# Side-chain changes in a nanobody against a Thiorhodococcus drewsii DUF4878 protein

The nanobody covered a largely hydrophobic, helical patch on its target, a DUF4878 domain-containing protein from Thiorhodococcus drewsii. It also reached an adjacent strand and the charged C-terminal tail.

Target sequence: MMSRIKYGVVSLLMCGLTACSDGPADTAEQFLFELSHCNFENAKKLSTDLTGQMIDVMKMTGFPCDPNAEFEIVEKKIDGYQAVVSFREGTNKDSELQVIHLVKHDGVWKVNEQKR

Starting nanobody: QVQLQESGGGLVQAGGSLRLSCAASGSDFDIDLVTWYRQAPGKQREWVATMLGDIPLGYASSVEGRFTLSRDNAKNTVYLQMNSLKPEDTAVYYCNLFADGTLYWGQGTQVTVSS

Residues are numbered sequentially along each chain, not by an antibody scheme. At the start, binder Leu33, Leu52, Leu57, Phe98 and Leu103 lay over a patch formed by target Leu35, Met54, Val57, Met58 and Phe63. Binder Asp30, Asp32 and Asp54 met the tail around target Lys115.

All structures and binding effects described here were computed, and would need to be confirmed by experiment. Each round modified the current lead, the best design up to that point, and was compared with it.

## Round 1: Leu52Tyr/Asp100Leu

With Leu52Tyr/Asp100Leu, the nanobody was predicted to grip the target far less well. In CDR2, Leu52 had rested against target Met54, Met58 and Glu113, while Asp100 in CDR3 only grazed target Arg116. The variant could not be placed reliably. Burying a tyrosine hydroxyl among methionines may have been costly, but the two changes were not separated.

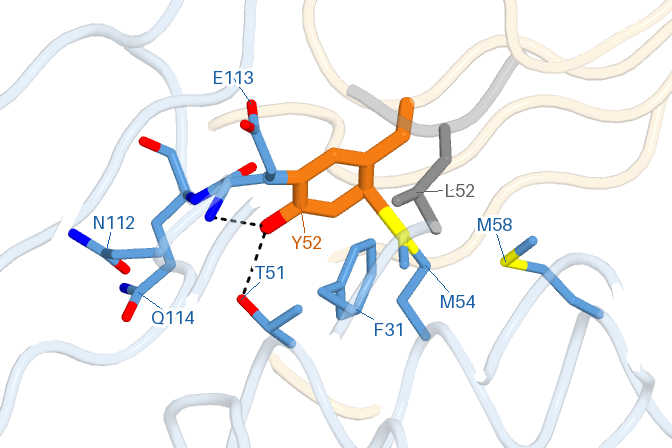
Leu52Tyr near target Met54, Met58 and Glu113, with the old side chain gray, the new one orange and target residues blue. Each close-up shows one of several predicted models, with close polar atoms joined by dashes; only those that persist from model to model count as bonds in the text.

## Round 2: Asp30Leu/Phe98Glu

Introducing Asp30Leu/Phe98Glu gave a steep decline in computed binding. Asp30 in CDR1 had touched target Lys115, and Phe98 in CDR3 had covered target Met54 and Val57. No dependable complex emerged. A carboxylate would be a poor partner for those two nonpolar residues, although the leucine may also have contributed.

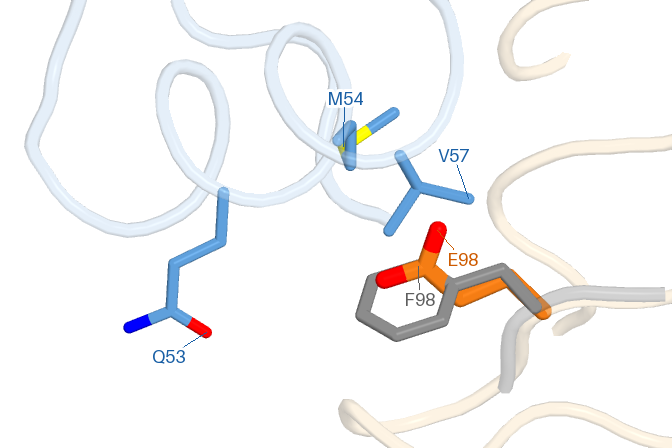
Phe98Glu, laid onto the earlier pose, beside target Gln53, Met54 and Val57.

## Round 3: Asp30Asn

The prediction for Asp30Asn was, in short, likely no change. The amide kept the contact with target Lys115 and reached Arg116, while binder Ile55 picked up target Phe87. The negative charge at position 30 thus appeared dispensable, and the starting design remained the current lead.

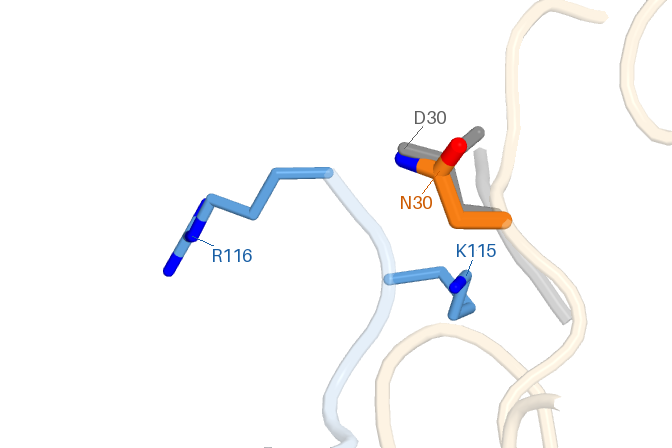
Asp30Asn beside target Lys115 and Arg116.

## Round 4: Pro56Tyr/Asn96Ser

With Pro56Tyr/Asn96Ser, the modelled grip was about the same. Tyr56 in CDR2 stayed against target Gln98 and added a backbone hydrogen bond to it. Ser96 in CDR3 gave up a marginal contact with target Thr61, and binder Asp30 gained a salt bridge to target Arg116. The added polar contacts brought no evident net benefit.

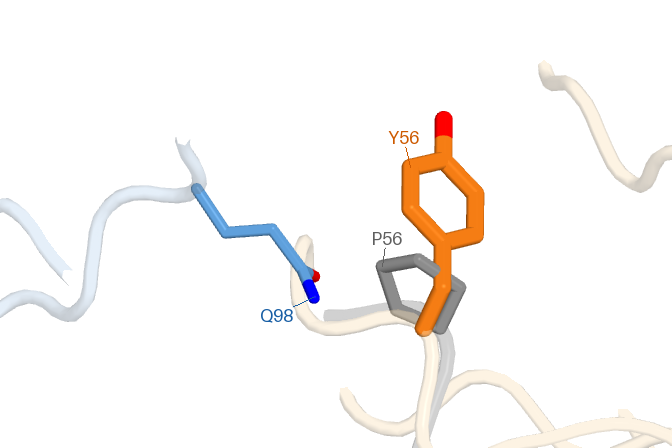
Pro56Tyr next to target Gln98.

## Round 5: Thr35Ser/Ile55Arg

Thr35Ser/Ile55Arg produced a large drop in predicted binding. Thr35 in CDR1 had only brushed target Thr61, whereas Ile55 in CDR2 had sat against target Ile100 and Glu113. The variant had no reliable pose. Despite the nearby glutamate, a long, charged arginine may have been ill suited to this partly hydrophobic site.

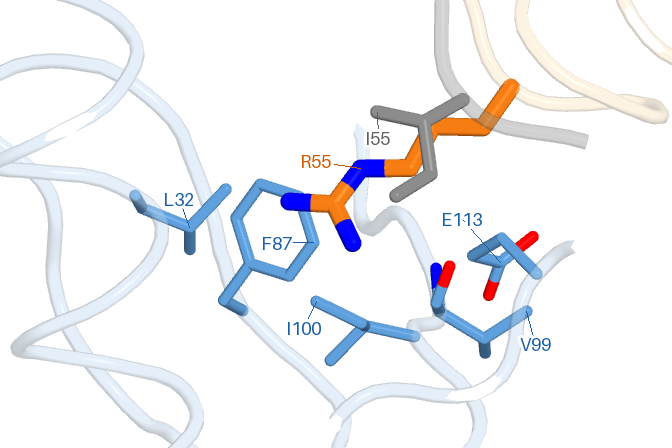
Ile55Arg, laid onto the earlier pose, among target Leu32, Phe87, Ile100 and Glu113.

## Round 6: Ile55His

For Ile55His, the computed verdict was likely much worse binding. Replacing the isoleucine that met target Ile100 and Glu113 was enough to leave the complex without a credible arrangement. Together with the arginine result, this suggested that the site preferred an aliphatic side chain to a polar one.

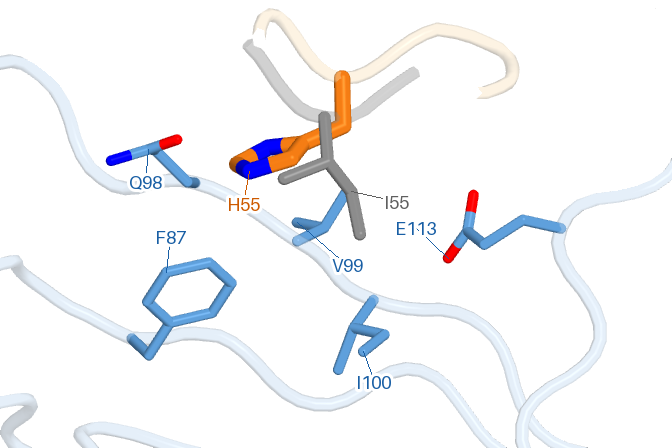
Ile55His near target Phe87, Ile100 and Glu113.

## Round 7: Asp32Ser/Leu57Gly

With Asp32Ser/Leu57Gly, the binder was expected to hold the target far more weakly. Ser32 in CDR1 retained target Met54 and the hydrogen bond to the Lys115 backbone, but lost Gln114. In CDR2, Leu57 had spanned target Leu35, Met58 and Phe63, whereas glycine scarcely reached Phe63. Binder Leu103 also lost target Val57. Reduced hydrophobic cover was a plausible cause, though neither change was tested alone.

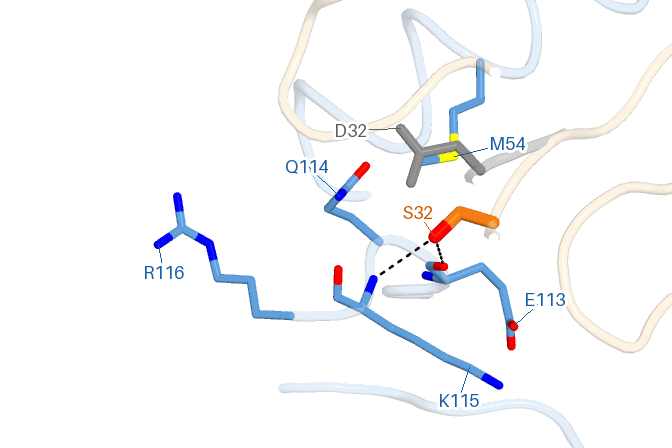
Asp32Ser beside target Met54, Gln114 and Lys115.

## Round 8: Leu52Trp

Introducing Leu52Trp brought a sharp decline in modelled binding. Tryptophan kept target Met54, Met58 and Glu113 and added Thr51. However, hydrogen bonds were lost between binder Tyr37 and target Thr61 and between binder Asp54 and target Glu113, and binder Arg71 approached the like-charged target Lys115. The indole was probably too bulky to fit without disturbing its surroundings.

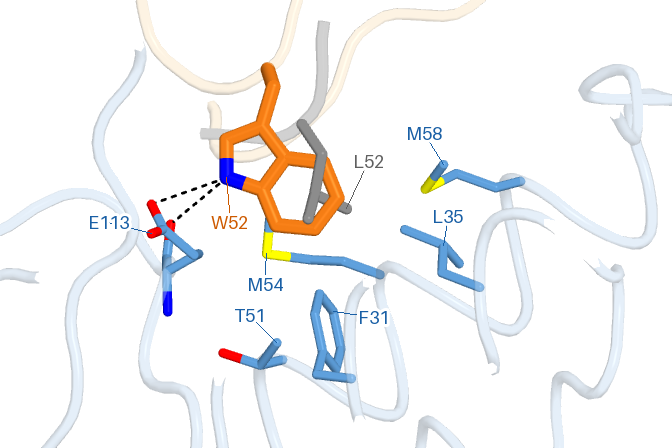
Leu52Trp among target Thr51, Met54, Met58 and Glu113.

## Round 9: Thr50Phe/Leu103Met

In brief, Thr50Phe/Leu103Met was predicted to bind far worse. Thr50 in CDR2 had contacted target Phe63, and Leu103 in CDR3 had contacted target Val57. No trustworthy pose was obtained. Both replacements were hydrophobic, so shape may have been the difficulty, perhaps crowding by the much larger ring.

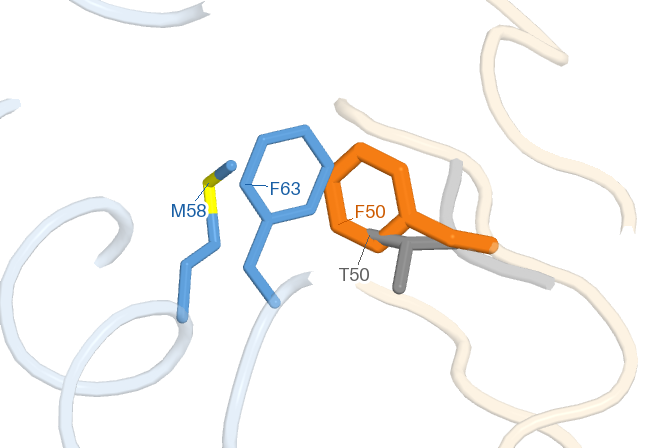
Thr50Phe near target Met58 and Phe63.

## Round 10: Thr50Ser/Gly53Asp

With Thr50Ser/Gly53Asp, both in CDR2, the computed grip weakened. Ser50 no longer held target Phe63, while Asp53 formed a salt bridge with target Lys115, which glycine had only skimmed. The nanobody shifted, and its Asp32 lost target Gln114 and the hydrogen bond to the Lys115 backbone. The new ion pair apparently did not compensate.

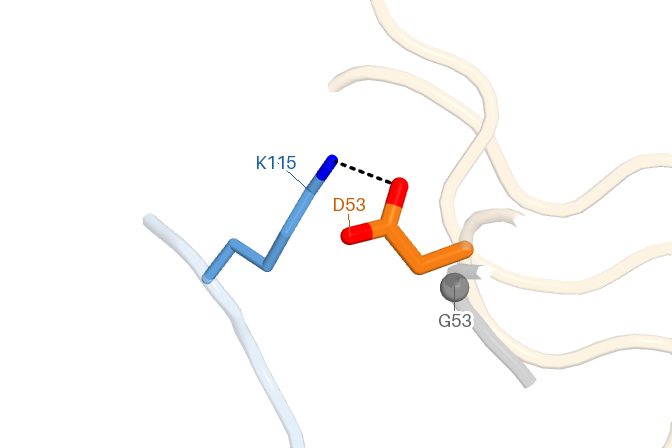
Gly53Asp beside target Lys115, with the old binder laid onto the new pose.

## Round 11: Leu52Phe

Introducing Leu52Phe gave an improvement in predicted binding. The ring preserved the contacts with target Met54, Met58 and Glu113 and extended to target Phe31, Leu35, Thr51 and Ile55. Phenylalanine seemed to fill a hydrophobic pocket more completely than leucine, without the hydroxyl of tyrosine or the bulk of tryptophan. This variant became the current lead.

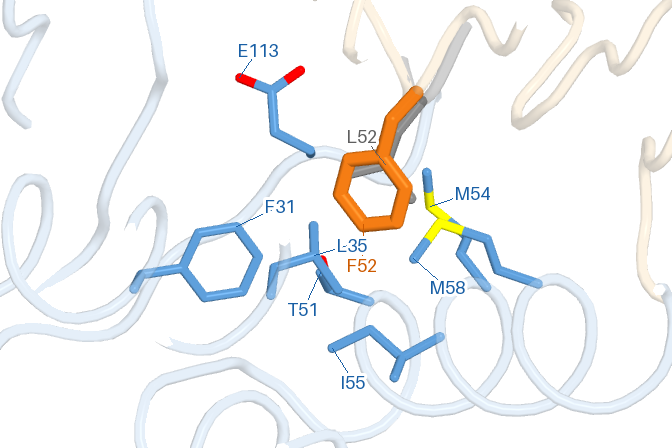
Leu52Phe among target Phe31, Leu35, Thr51, Met54, Ile55 and Met58.

## Round 12: Asp32His/Phe98Trp

The computed answer for Asp32His/Phe98Trp was likely no change. His32 reproduced the aspartate's contacts and also leaned on target Lys115. Trp98 covered target Gln53, Met54 and Val57, just as phenylalanine did in the current lead. Both sites seemed to accept a larger side chain, but the pair was not retained.

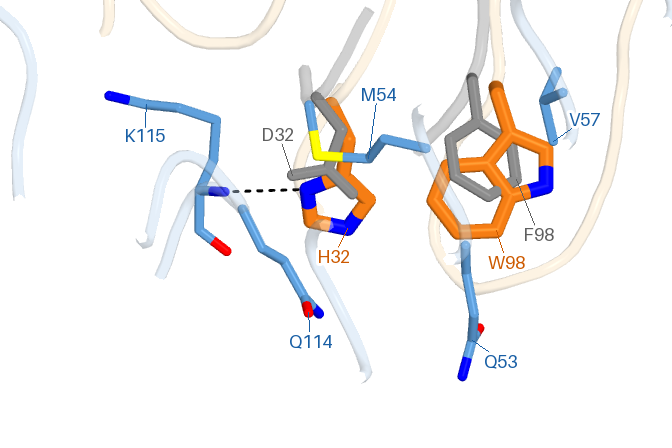
Asp32His/Phe98Trp with target Gln53, Met54, Val57, Gln114 and Lys115.

## Round 13: Leu103His

With Leu103His, the nanobody was predicted to grip far worse. Histidine hardly reached target Val57, on which leucine had rested. Further away, binder Tyr37 lost its hydrogen bond to target Thr61, and binder Thr50 and Phe52 lost target Phe63 and Leu35, respectively. This small nonpolar contact may therefore have helped seat the wider interface.

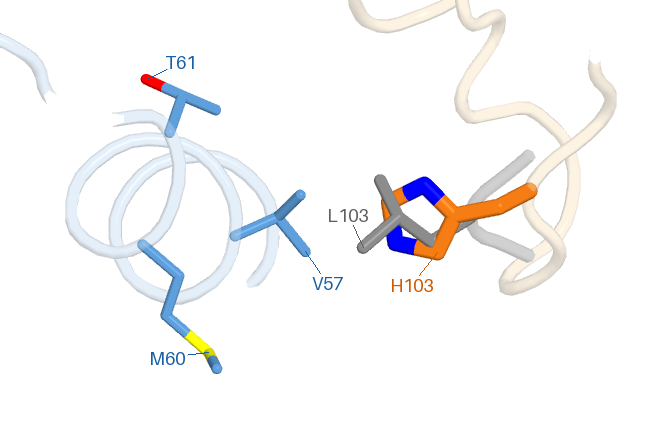
Leu103His near target Val57, Met60 and Thr61.

## Round 14: Asp30Ser

Asp30Ser yielded no appreciable shift in modelled binding. Serine lay against target Lys115 as aspartate had, again suggesting that this contact did not depend on charge. The current lead was unchanged.

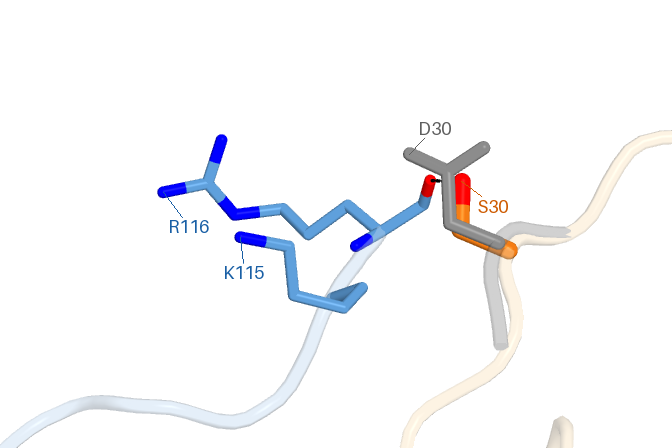
Asp30Ser beside target Lys115 and Arg116.

## Round 15: Asp28Glu/Leu57Asn

The prediction for Asp28Glu/Leu57Asn came down to much worse binding. Asp28 in CDR1 had made no persistent contact, whereas Leu57 had covered target Leu35, Met58 and Phe63. The variant could not be positioned with confidence. A polar amide on that hydrophobic surface was the likelier cause, consistent with the earlier glycine variant.

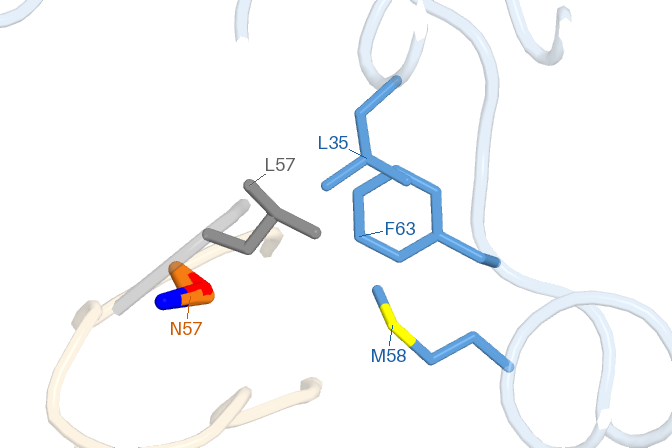
Leu57Asn near target Leu35, Met58 and Phe63.

## Round 16: Asp30Asn

With Asp30Asn, now alongside Phe52, the expected grip was again about the same. Asparagine kept target Lys115, formed a hydrogen bond to its backbone and touched target Arg116. Such a bond may merely have replaced one to water, and the change was not kept.

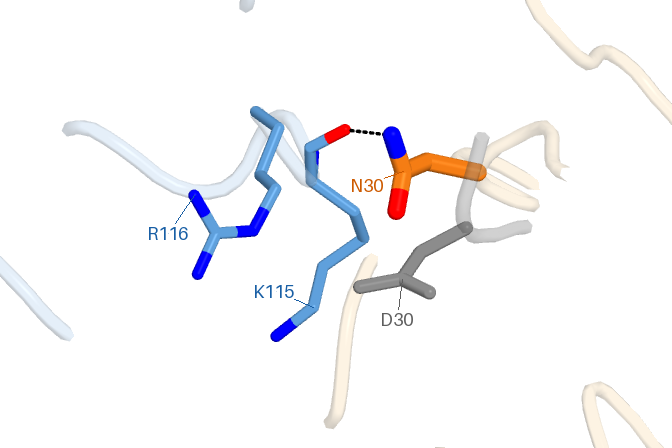
Asp30Asn with target Lys115 and Arg116.

## Round 17: Asp32Tyr/Asp54Arg

Introducing Asp32Tyr/Asp54Arg led to a decline in computed binding. In CDR2, Arg54 turned a like-charge approach to target Glu113 into a salt bridge and hydrogen-bonded to target His101, but gave up the salt bridge to target Lys115. Binder Tyr32 lost the hydrogen bond to that lysine's backbone. The two links to Lys115 may together have outweighed the gains.

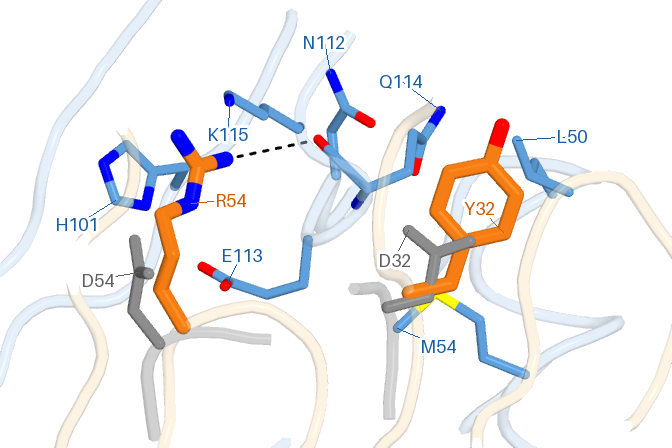
Asp32Tyr/Asp54Arg among target Met54, His101, Glu113, Gln114 and Lys115.

## Round 18: Asp30Gly/Leu57Met

For Asp30Gly/Leu57Met, the modelled result was likely better binding. Gly30 made a backbone-to-backbone hydrogen bond with target Lys115, perhaps helped by its flexibility. Met57 kept target Leu35 and Phe63 and exchanged Met58 for Ser36. Binder Asp32 gained a salt bridge to target Arg116, and binder Thr35 and Tyr37 settled against target Thr61. The benefit could not be assigned to either change, and both entered the current lead.

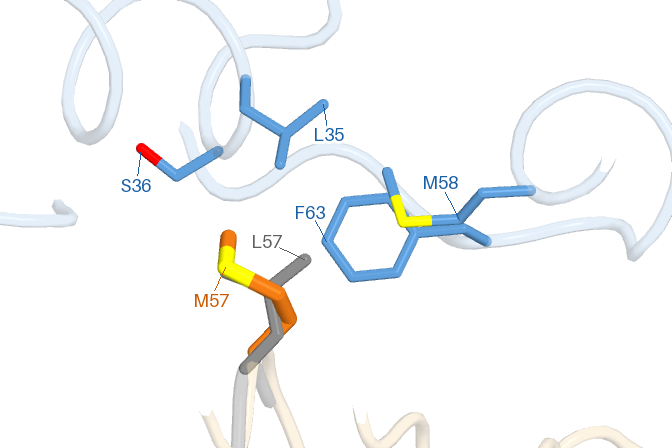
Leu57Met among target Leu35, Ser36, Met58 and Phe63.

## Round 19: Pro56Arg/Leu103Ile

With Pro56Arg/Leu103Ile, the binder was predicted to grip the target better. Arg56 stayed against target Gln98, adding a backbone hydrogen bond to it and a salt bridge to target Glu96. Ile103 preserved the contact with target Val57, and binder Met57 reached target Met58. Tyrosine at 56 had made the same backbone bond without evident benefit, which hinted at a role for the charge, but neither change was isolated. Both were carried forward.

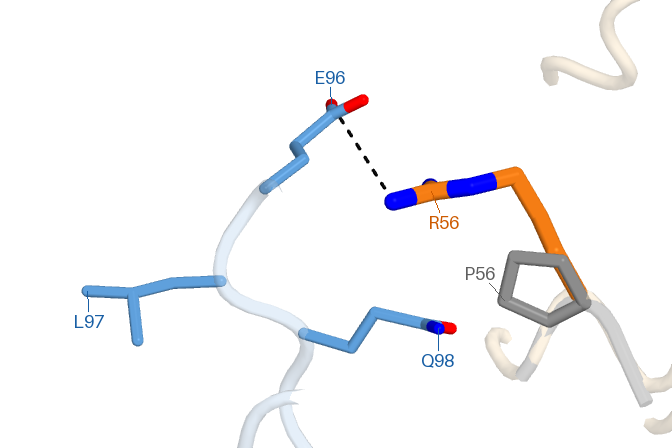
Pro56Arg beside target Glu96, Leu97 and Gln98.

## The resulting design

The best design combined Asp30Gly/Leu52Phe/Pro56Arg/Leu57Met/Leu103Ile. Its predicted binding was far better than that of the starting nanobody, and its interface was modelled with confidence.

Final nanobody: QVQLQESGGGLVQAGGSLRLSCAASGSDFGIDLVTWYRQAPGKQREWVATMFGDIRMGYASSVEGRFTLSRDNAKNTVYLQMNSLKPEDTAVYYCNLFADGTIYWGQGTQVTVSS

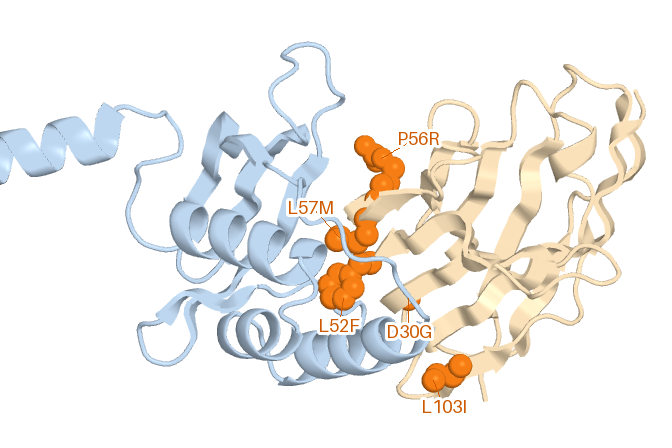
The final complex, with the target pale blue, the binder pale orange and side chains that differ from the start as orange spheres.

## What the predictions favored

The predictions favored closely fitted hydrophobic side chains in CDR2. Phenylalanine at binder position 52, in the pocket lined by target Phe31, Leu35, Met54 and Met58, was the only change that helped on its own. It was supported by isoleucine at 55 and by methionine or leucine at 57. In CDR3, the better designs had an aromatic ring at 98 and leucine or isoleucine at 103, both over target Val57. Binder Leu33, Tyr37 and Trp47 also contacted the target but were never varied.

Around this core, the favored design held target Lys115 through binder Gly30, Asp32 and Asp54, and paired binder Arg56 with target Glu96. Position 30 tolerated small neutral residues, and 32 appeared to accept histidine, which kept the hydrogen bond to the target backbone.

The predictions argued directly against tryptophan at binder position 52 and histidine at 55 or 103. Paired changes cast doubt, less conclusively, on tyrosine at 52, arginine at 54 or 55, glycine or asparagine at 57, glutamate at 98 and replacement of Thr50. Added contacts, even salt bridges, did not improve predicted binding when the hydrogen bonds to the target backbone at Thr61 or Lys115 were lost.